The target is a HicB-like antitoxin domain from a bacterial toxin-antitoxin system, a family whose members typically neutralize a partner toxin. The binder is a 90-residue minibinder, and the binding site it uses has two faces. One is a helix lined with acidic residues (E33, E40, E47, E51, E52) around a greasy patch of L44, W45 and V48. The other is a strand, S26 and its neighbors H25 and Q27, reached through the loop residues P22, G23 and C24. Every structure and every outcome below is computed by a model; nothing has been measured.

Target sequence: MSYRIRLLETEEGWSVSCLDLPGCHSQGANRDEALANIREAIALWLEVEAEEGGVRSVETMELAI

Starting design: GEIKRIKLKIDGKDYELIIDEDGNATLKSLDGSEKDRKFEKISSEIKRQLFSSGSPWYAEKAILVDDKLKLRLRNDNGESLFTVLKLVKQ

Co-folded model of the target and the binder:
């Protein structure tokens, strides 16, 4: 499986986002570092998805009796 | 400017991650046992997401391996942020 990455070179370094995974961003002082960091962030995203797989919604409430 | 202060638990120990609007981030041990550690400048996308609303952010997962802090952050609006921050070499 592949993921689409957006890389931006700026004066402060490289900014990187995974376009296929909402909220998945990182950075690096150079292009290779940014790519390594976003790969790790994607891996974390996938790990969390696997841990939470099968849960459709979570509700927390208080009931008066 | 605005500052985000996010409590983290890493290997059972409590920390505070402090992020400002300029993209500076600092990890501070809450018991004072460790020297404050600074991260390399964070991206504009991360800043934008953290500061775009006024909602507080909290950490659902924080894993520190070597010089990289792997984070899942969440706010009360249901937004998530997945990122890796790198510590400045000491």
């Amino acid at each position: 499986m592949s993921y689409r990455i957006r890389l931006l070179e700026t004066e402060e370094g490289w900014s990187v986002s995974c376009l296929d995974l909402p909220g998945c961003h990182s950075q690096g002082a150079n292009r290779d570092e940014a790519l390594a960091n976003i790969r790790e962030a994607i891996a974390l995203w996938l790990e969390v998805e696997a841990e939470e797989g099968g849960v459709r919604s979570v509700e927390t409430m208080e009931l008066a009796i | 400017g605005e500052i985000k202060r996010i409590k983290l638990k890493i290997d059972g120990k409590d920390y505070e991650l402090i992020i400002d609007e300029d993209g500076n981030a600092t990890l501070k041990s809450l018991d004072g046992s460790e020297k404050d550690r600074k991260f390399e400048k964070i991206s504009s996308e991360i800043k934008r997401q953290l500061f775009s609303s006024g909602s507080p952010w909290y950490a659902e997962k924080a894993i520190l391996v070597d010089d990289k802090l792997k984070l899942r952050l969440r706010n009360d609006n249901g937004e998530s942020l997945f990122t890796v921050l790198k510590l400045v070499k000491q």

In the starting design, the binder's last strand does much of the touching. F82 pairs backbone to backbone with the target's G23 and H25 and sets its ring on L44, W45 and V48, while V84 covers N37, E40 and A41. Around them, binder lysines face the target's acids, and I46 on the binder's first helix rests on H25. This design is the first parent. Each mutant is compared with the parent of the moment, and replaces it only if predicted to be better.

The first mutant combines I46V, T83Y and L85P. In the parent, I46 packs against the target's H25, T83 uses its side chain to hydrogen-bond the backbone of H25, and L85 only grazes Q27. With these replacements the binder is predicted to bind the target far less readily, so the parent stays. The model no longer settles on a clear arrangement, which leaves no new contacts to read. Proline cannot donate a backbone hydrogen bond and often disturbs strands, so L85P is a plausible culprit, but the three are not separated.

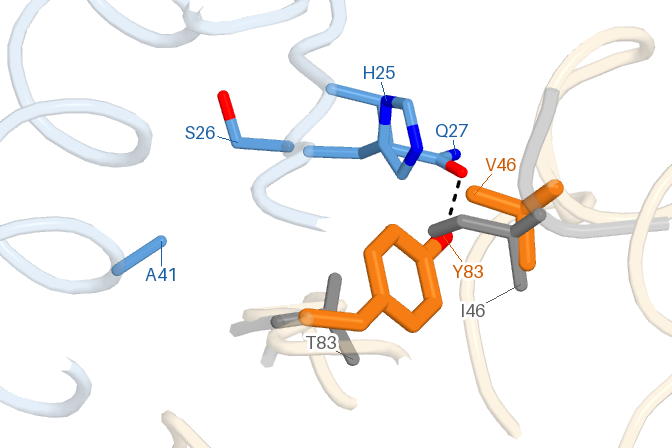
Close-up of T83Y and I46V near the target's H25, S26, Q27 and A41, with the old side chains gray, the new ones orange and the target's residues blue. Only one of the repeated predictions is pictured each time, with dashes for its possible hydrogen bonds; the text goes by what most predictions agree on, which may be fewer bonds.

The next mutant carries E40N and F82L. The binder's E40 sits in a loop near the target's E33, an unfavorable pairing of like charges, while F82 fills the L44, W45 and V48 patch. Computed for this pair: much weaker binding to the target, and the parent is kept. The interface is again too uncertain to describe. Leucine lacks the aromatic ring that F82 lays on the patch, which may matter more than easing a charge clash, though the pair is tested only together.

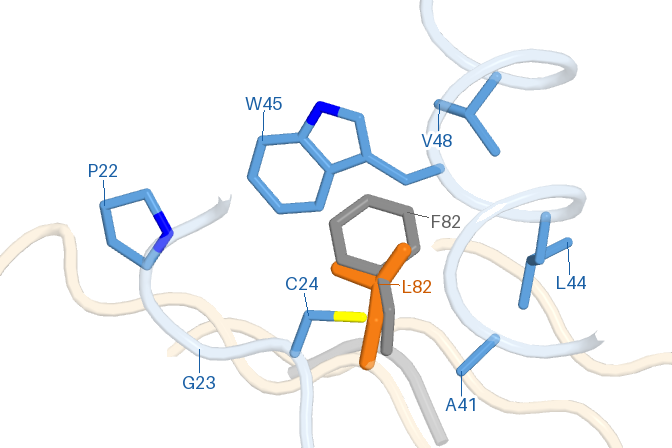
Close-up of F82L beside the target's L44, W45 and V48, with G23 nearby.

F82L returns, now alongside L85F, which puts a large ring where L85 barely meets the target's Q27. Applied to this binder, the combination is predicted to be strongly detrimental to binding the target, and the parent is unchanged. No dependable interface is modelled. The shared F82L is consistent with a need for the ring at position 82, but bulk at position 85 could also contribute.

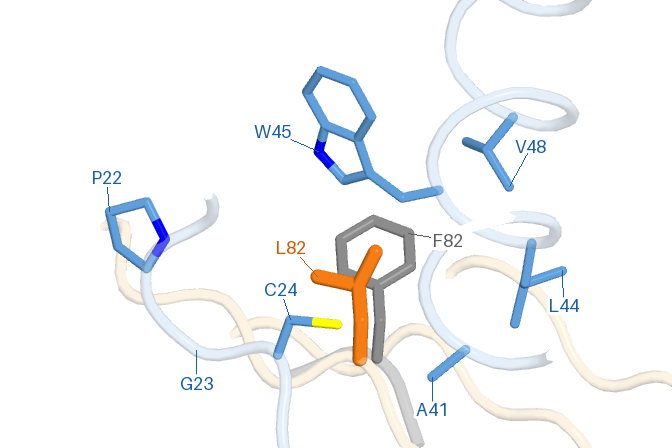
Close-up of F82L against the target's L44, W45 and V48, from the mutant that also carries L85F.

V84I is a single replacement, so its effect can be read directly. V84 hydrogen-bonds through its backbone to the target's S26 and Q27, and its side chain packs on N37, E40 and A41. The binder with isoleucine is predicted to bind the target less readily, and the parent remains. The new contacts cannot be resolved with confidence. Isoleucine is just as greasy as valine but slightly larger, so the likely problem is a lack of spare room.

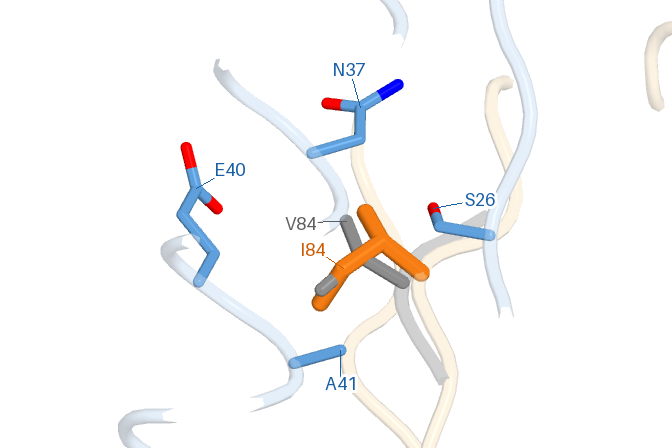
Close-up of V84I at the target's S26, N37, E40 and A41.

Next come I46A, E60I and K70G together. I46 packs on the target's H25, E60 lies near the like-charged E52, and K70 forms a salt bridge with E40. Computed for the trio: much weaker binding to the target, so the parent carries on. The modelled interface is not trustworthy enough to list contacts. I46A trims a greasy contact and K70G removes a positive charge facing an acid; either loss could hurt, and the mutant does not say which dominates.

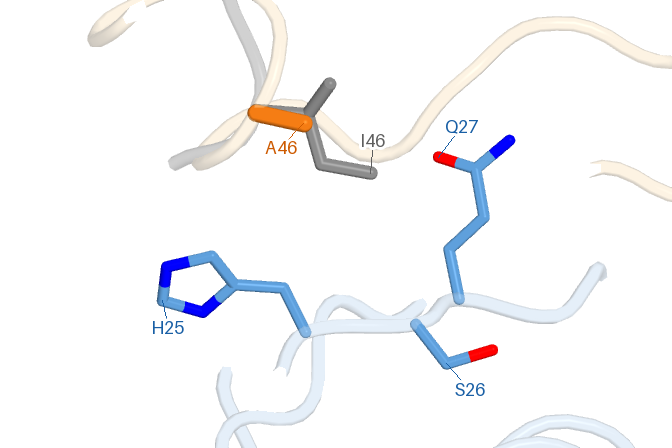
Close-up of I46A near the target's H25, S26 and Q27.

E45L and L85V follow. E45, on the binder's first helix, forms a salt bridge with the target's R6, hydrogen-bonds S15 and packs on H25; L85 still only skims Q27. Applied to this binder, the pair is predicted to be detrimental to binding the target, and the parent holds. There is no reliable new arrangement to inspect. Leucine cannot keep the charged and polar contacts of E45, which offers a likely reason, with some doubt left by L85V.

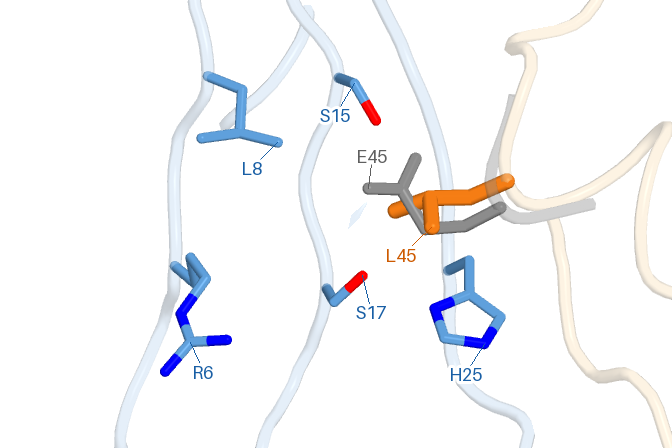
Close-up of E45L near the target's R6, S15 and H25.

The next mutant pairs Q49I with K86D. Q49 lightly touches the target's G23 and H25, whereas K86 packs on E33 and forms a salt bridge with it. With both replacements, the binder is predicted to bind the target more readily, and this mutant becomes the parent. I49 now packs on H25, joined by L81, and D86 hydrogen-bonds N37 although it sits near the like-charged E33. The binder's K68 loses its salt bridge with E40. The added greasy contact at H25 probably helps; whether the charge reversal at 86 helps or is merely tolerated is unclear.

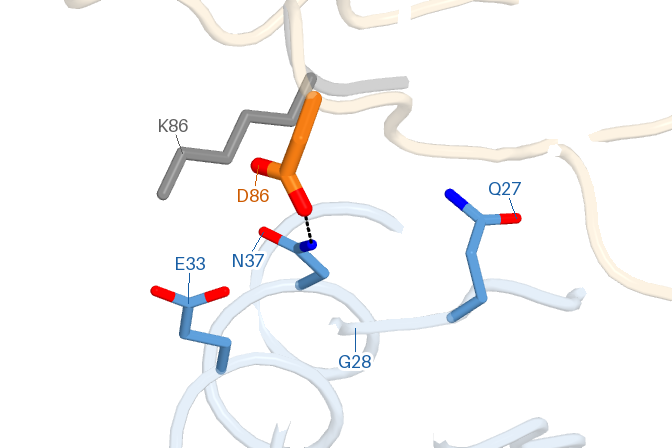
Close-up of K86D near the target's E33 and N37.

From this new parent, L71M, F82R and D86K are made together. L71 brushes the target's L44, F82 covers the greasy patch, and D86 hydrogen-bonds N37; D86K restores the original lysine. Computed for this trio: much weaker binding to the target, and the parent stays. No clear interface emerges. Placing a charged arginine where a ring meets L44, W45 and V48 is the most obvious mismatch, though the other two replacements may add to it.

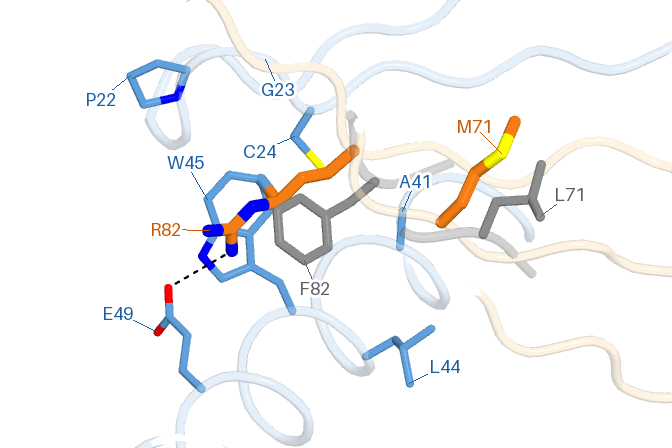
Close-up of F82R and L71M near the target's L44 and W45.

L81I is tried alone. L81 packs on the target's H25. Applied to this binder, it is predicted to be about neutral for binding the target, so the parent is not replaced. I81 merely grazes G23, and I49 also loses its packing on H25, while the binder's S43 shifts from Q27 to S26 and D86 packs on E33. Since leucine and isoleucine are similar in size and greasiness, small losses and gains may roughly cancel.

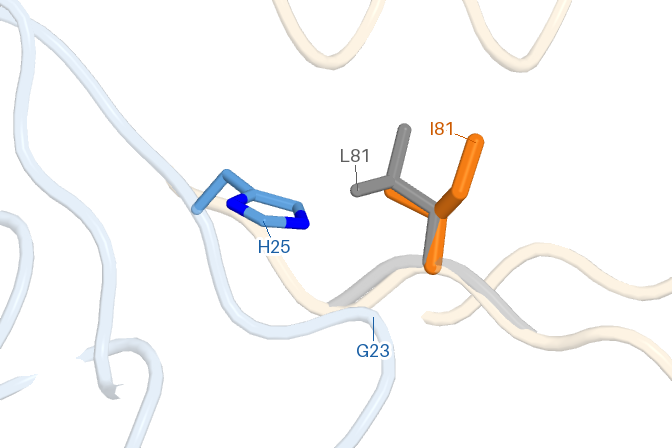
Close-up of L81I near the target's G23 and H25.

V84N returns to the position that packs on the target's N37, E40 and A41, again as a lone replacement. The binder is predicted to bind the target far less readily, and the parent is kept. Its contacts cannot be read with confidence. Asparagine is close to valine in size but polar, so the site probably wants a greasy side chain here as well as a compact one.

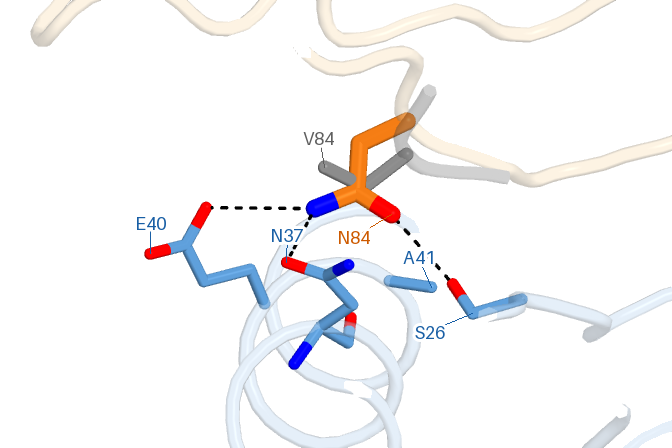
Close-up of V84N at the target's N37, E40 and A41.

P56K and S80P come next, both at the margins: P56 has no steady contact with the target, and S80 only brushes G23. Computed for the pair: weaker binding to the target, and the parent remains. P80 grazes P22 and G23, K56 still touches nothing steadily, and elsewhere the binder's E45 gains a hydrogen bond to S17 while K70 packs on E40. These contacts do not explain the loss; a proline in a strand may strain the binder itself.

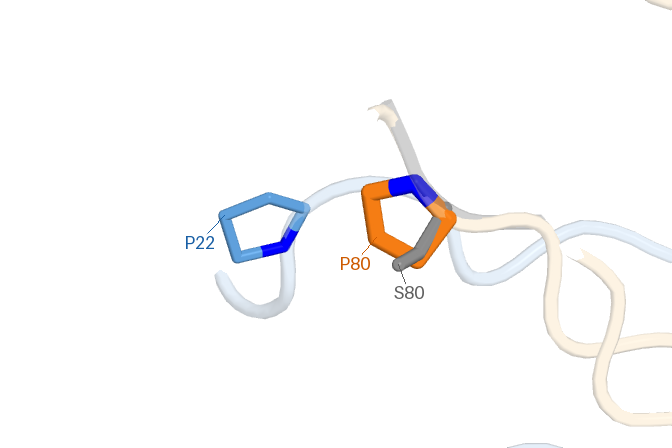
Close-up of S80P near the target's P22.

The following mutant combines K70Q and L85I. K70 forms a salt bridge with the target's E40, and L85 scarcely reaches Q27. Applied to this binder, the pair is predicted to be detrimental to binding the target, and the parent stands. Q70 keeps a hydrogen bond to E40 but not the salt bridge, I85 touches Q27 as lightly as before, K68 regains its salt bridge with E40, and I46 packs on S26. Losing a positive charge opposite an acid is a likely cost, though L85I cannot be cleared.

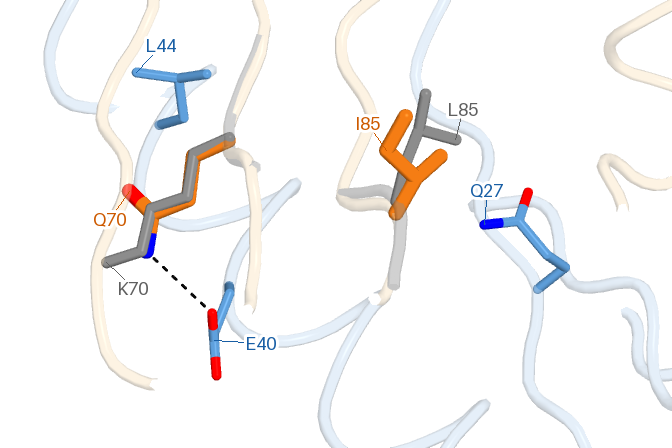
Close-up of K70Q and L85I near the target's E40 and Q27.

I46M tests the first helix on its own, replacing an isoleucine that packs on the target's H25. The binder is predicted to bind the target less readily, and the parent is retained. M46 only skims H25 and Q27, and the binder's S43 loses its packing on Q27. Methionine is greasy too, but longer and more flexible, so it probably settles less firmly against H25.

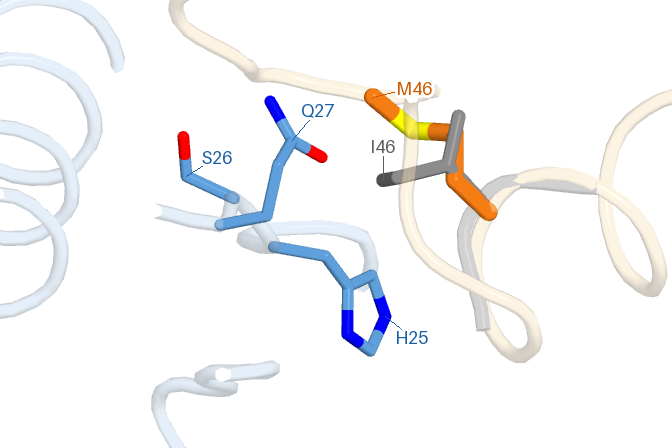
Close-up of I46M near the target's H25, S26 and Q27.

F39I and E60K are then combined. Neither F39 nor E60 has a steady contact with the target in the current parent. Computed for the pair: tighter binding to the target, and this mutant becomes the parent. Neither new side chain makes a steady contact, but I46 now packs on S26. Swapping a negative charge for a positive one suits a target this acidic, so E60K may help at a distance; F39I shares the credit, and the contacts do not settle it.

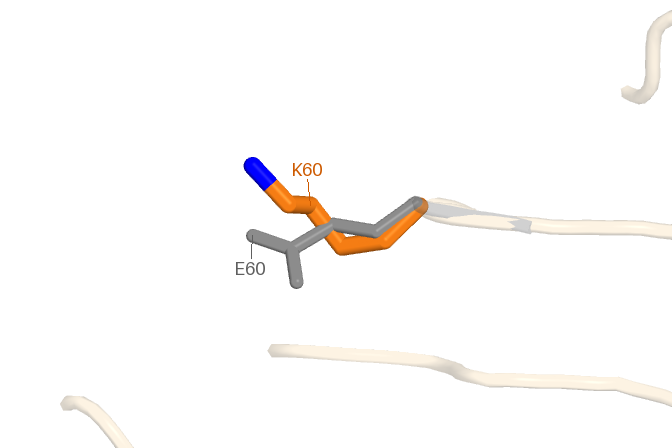
Close-up of E60K, where no target residue lies near enough to be drawn.

In the next mutant, E45D and F82L are introduced. E45 now lightly touches the target's S15, S17 and H25, and F82 still covers L44, W45 and V48. Applied to this binder, the pair is predicted to be strongly detrimental to binding the target, so the parent is unchanged. The model offers no firm interface. Once more the greasy patch loses its aromatic partner, the likelier reason, though E45D also shortens a side chain at the interface.

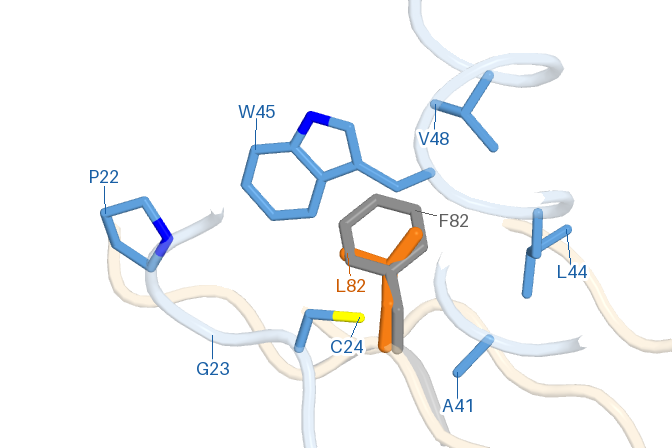
Close-up of F82L near the target's L44, W45 and V48, from the mutant that also carries E45D.

R72H is a lone replacement. R72 packs on the target's V48 and forms a salt bridge with E52. With histidine there, the binder is predicted to bind the target more readily, and it becomes the parent. H72 just grazes L44 and V48, the salt bridge is gone, and I46 loses its packing on S26. The listed contacts would suggest a loss, so they do not explain the gain; the smaller side chain may simply sit more comfortably beside the greasy patch.

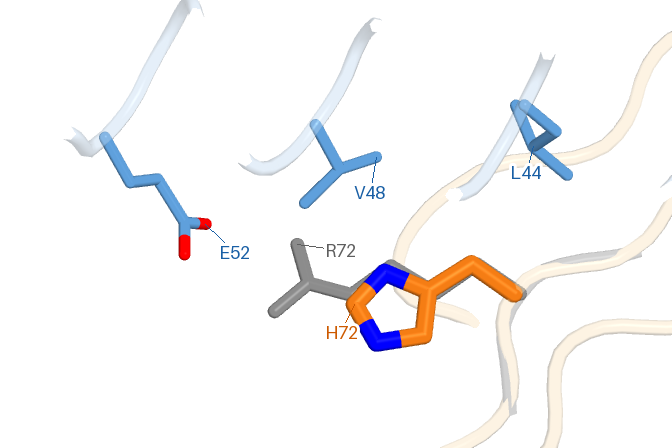
Close-up of R72H near the target's L44, V48 and E52.

G1S, S55A and Y58E are made together, at three positions without steady contact with the target. Computed for this trio: tighter binding to the target, and it becomes the parent. None of the new side chains reaches the target steadily either, but I46 packs on S26 again and the binder's R74 forms a salt bridge with E52. Any benefit must be indirect, perhaps through the binder's own fold, and cannot be assigned to one replacement.

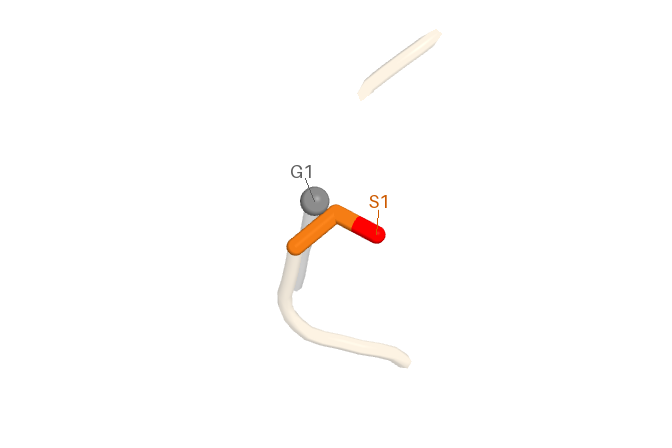
Close-up of G1S, with no target residue near enough to be drawn.

I49E and K61Y come next. I49 packs on the target's H25, while K61 packs on L44 and forms salt bridges with E47 and E51. Applied to this binder, the pair is predicted to be strongly detrimental to binding the target, and the parent stays. E49 still packs on H25 and adds a hydrogen bond to it; Y61 keeps L44 but loses both salt bridges. Giving up a positive charge between two acids is a likely cost, and I49E adds a negative charge to a binder facing an acidic target.

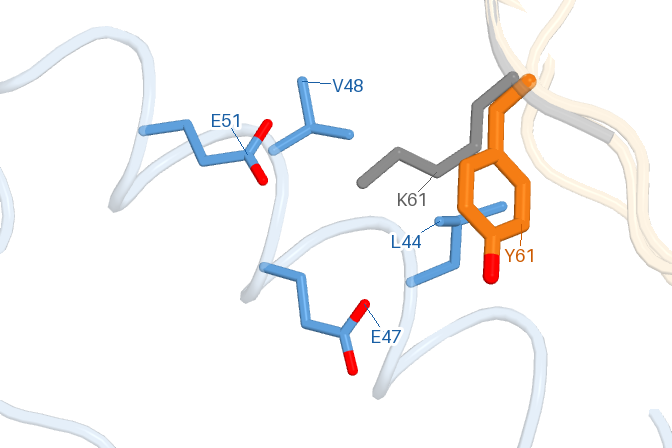
Close-up of K61Y near the target's L44, E47 and E51.

K61S, F82I and V84F change three contact positions at once: K61 at L44, E47 and E51, F82 on the L44, W45 and V48 patch, and V84 on N37, E40 and A41. The binder is predicted to bind the target far less readily, and the parent is kept. No confident contacts remain to compare. The mutant drops a charge, a ring and a compact side chain together, so the harm cannot be divided among them.

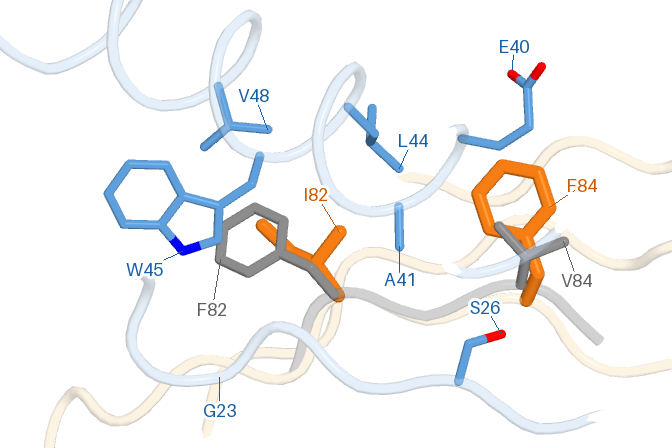
Close-up of F82I and V84F near the target's L44, W45, V48, E40 and A41.

The best design overall is therefore the mutant that added G1S, S55A and Y58E, on top of Q49I, K86D, F39I, E60K and R72H. It is predicted to bind far better than the starting design, with a confidently modelled interface.

Best design: SEIKRIKLKIDGKDYELIIDEDGNATLKSLDGSEKDRKIEKISSEIKRILFSSGAPWEAKKAILVDDKLKLHLRNDNGESLFTVLDLVKQ

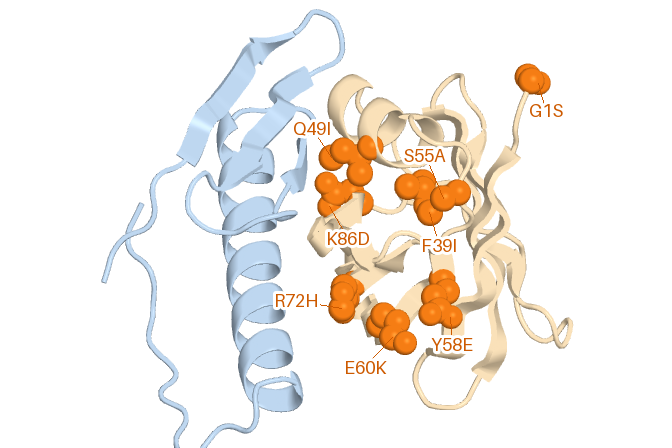
The whole complex, target pale blue and binder pale orange, with the side chains that differ from the starting design as orange spheres.

What this target wants, as far as the predictions favor anything, is a greasy anchor flanked by positive charge. The anchor is position 82, where phenylalanine meets the target's L44, W45 and V48. Leucine, isoleucine and arginine all accompany large predicted losses there, though always with other replacements, so keep the ring. Position 84 gives the cleanest lesson: it needs a small, greasy side chain against N37, E40 and A41, since isoleucine alone is worse and asparagine alone is far worse.

Around H25, the predictions favor isoleucine at 46, where methionine alone is worse, and probably at 49, where isoleucine arrives with a gain and glutamate with a large loss, each time in company. Position 81 appears to accept either leucine or isoleucine.

Facing the acidic helix, keep lysine at 61 for E47 and E51 and at 70 for E40; every mutant that removes either is predicted to be worse, though none isolates the effect. Positive charge is not a universal remedy, however: histidine beats arginine at 72, and aspartate at 86 belongs to an improved pair. Avoid polar or charged side chains on the greasy patch, extra bulk at 84 and, more tentatively, proline in the last strand. Replacements away from the interface are still worth testing, because some of the predicted gains come with changes that never touch the target.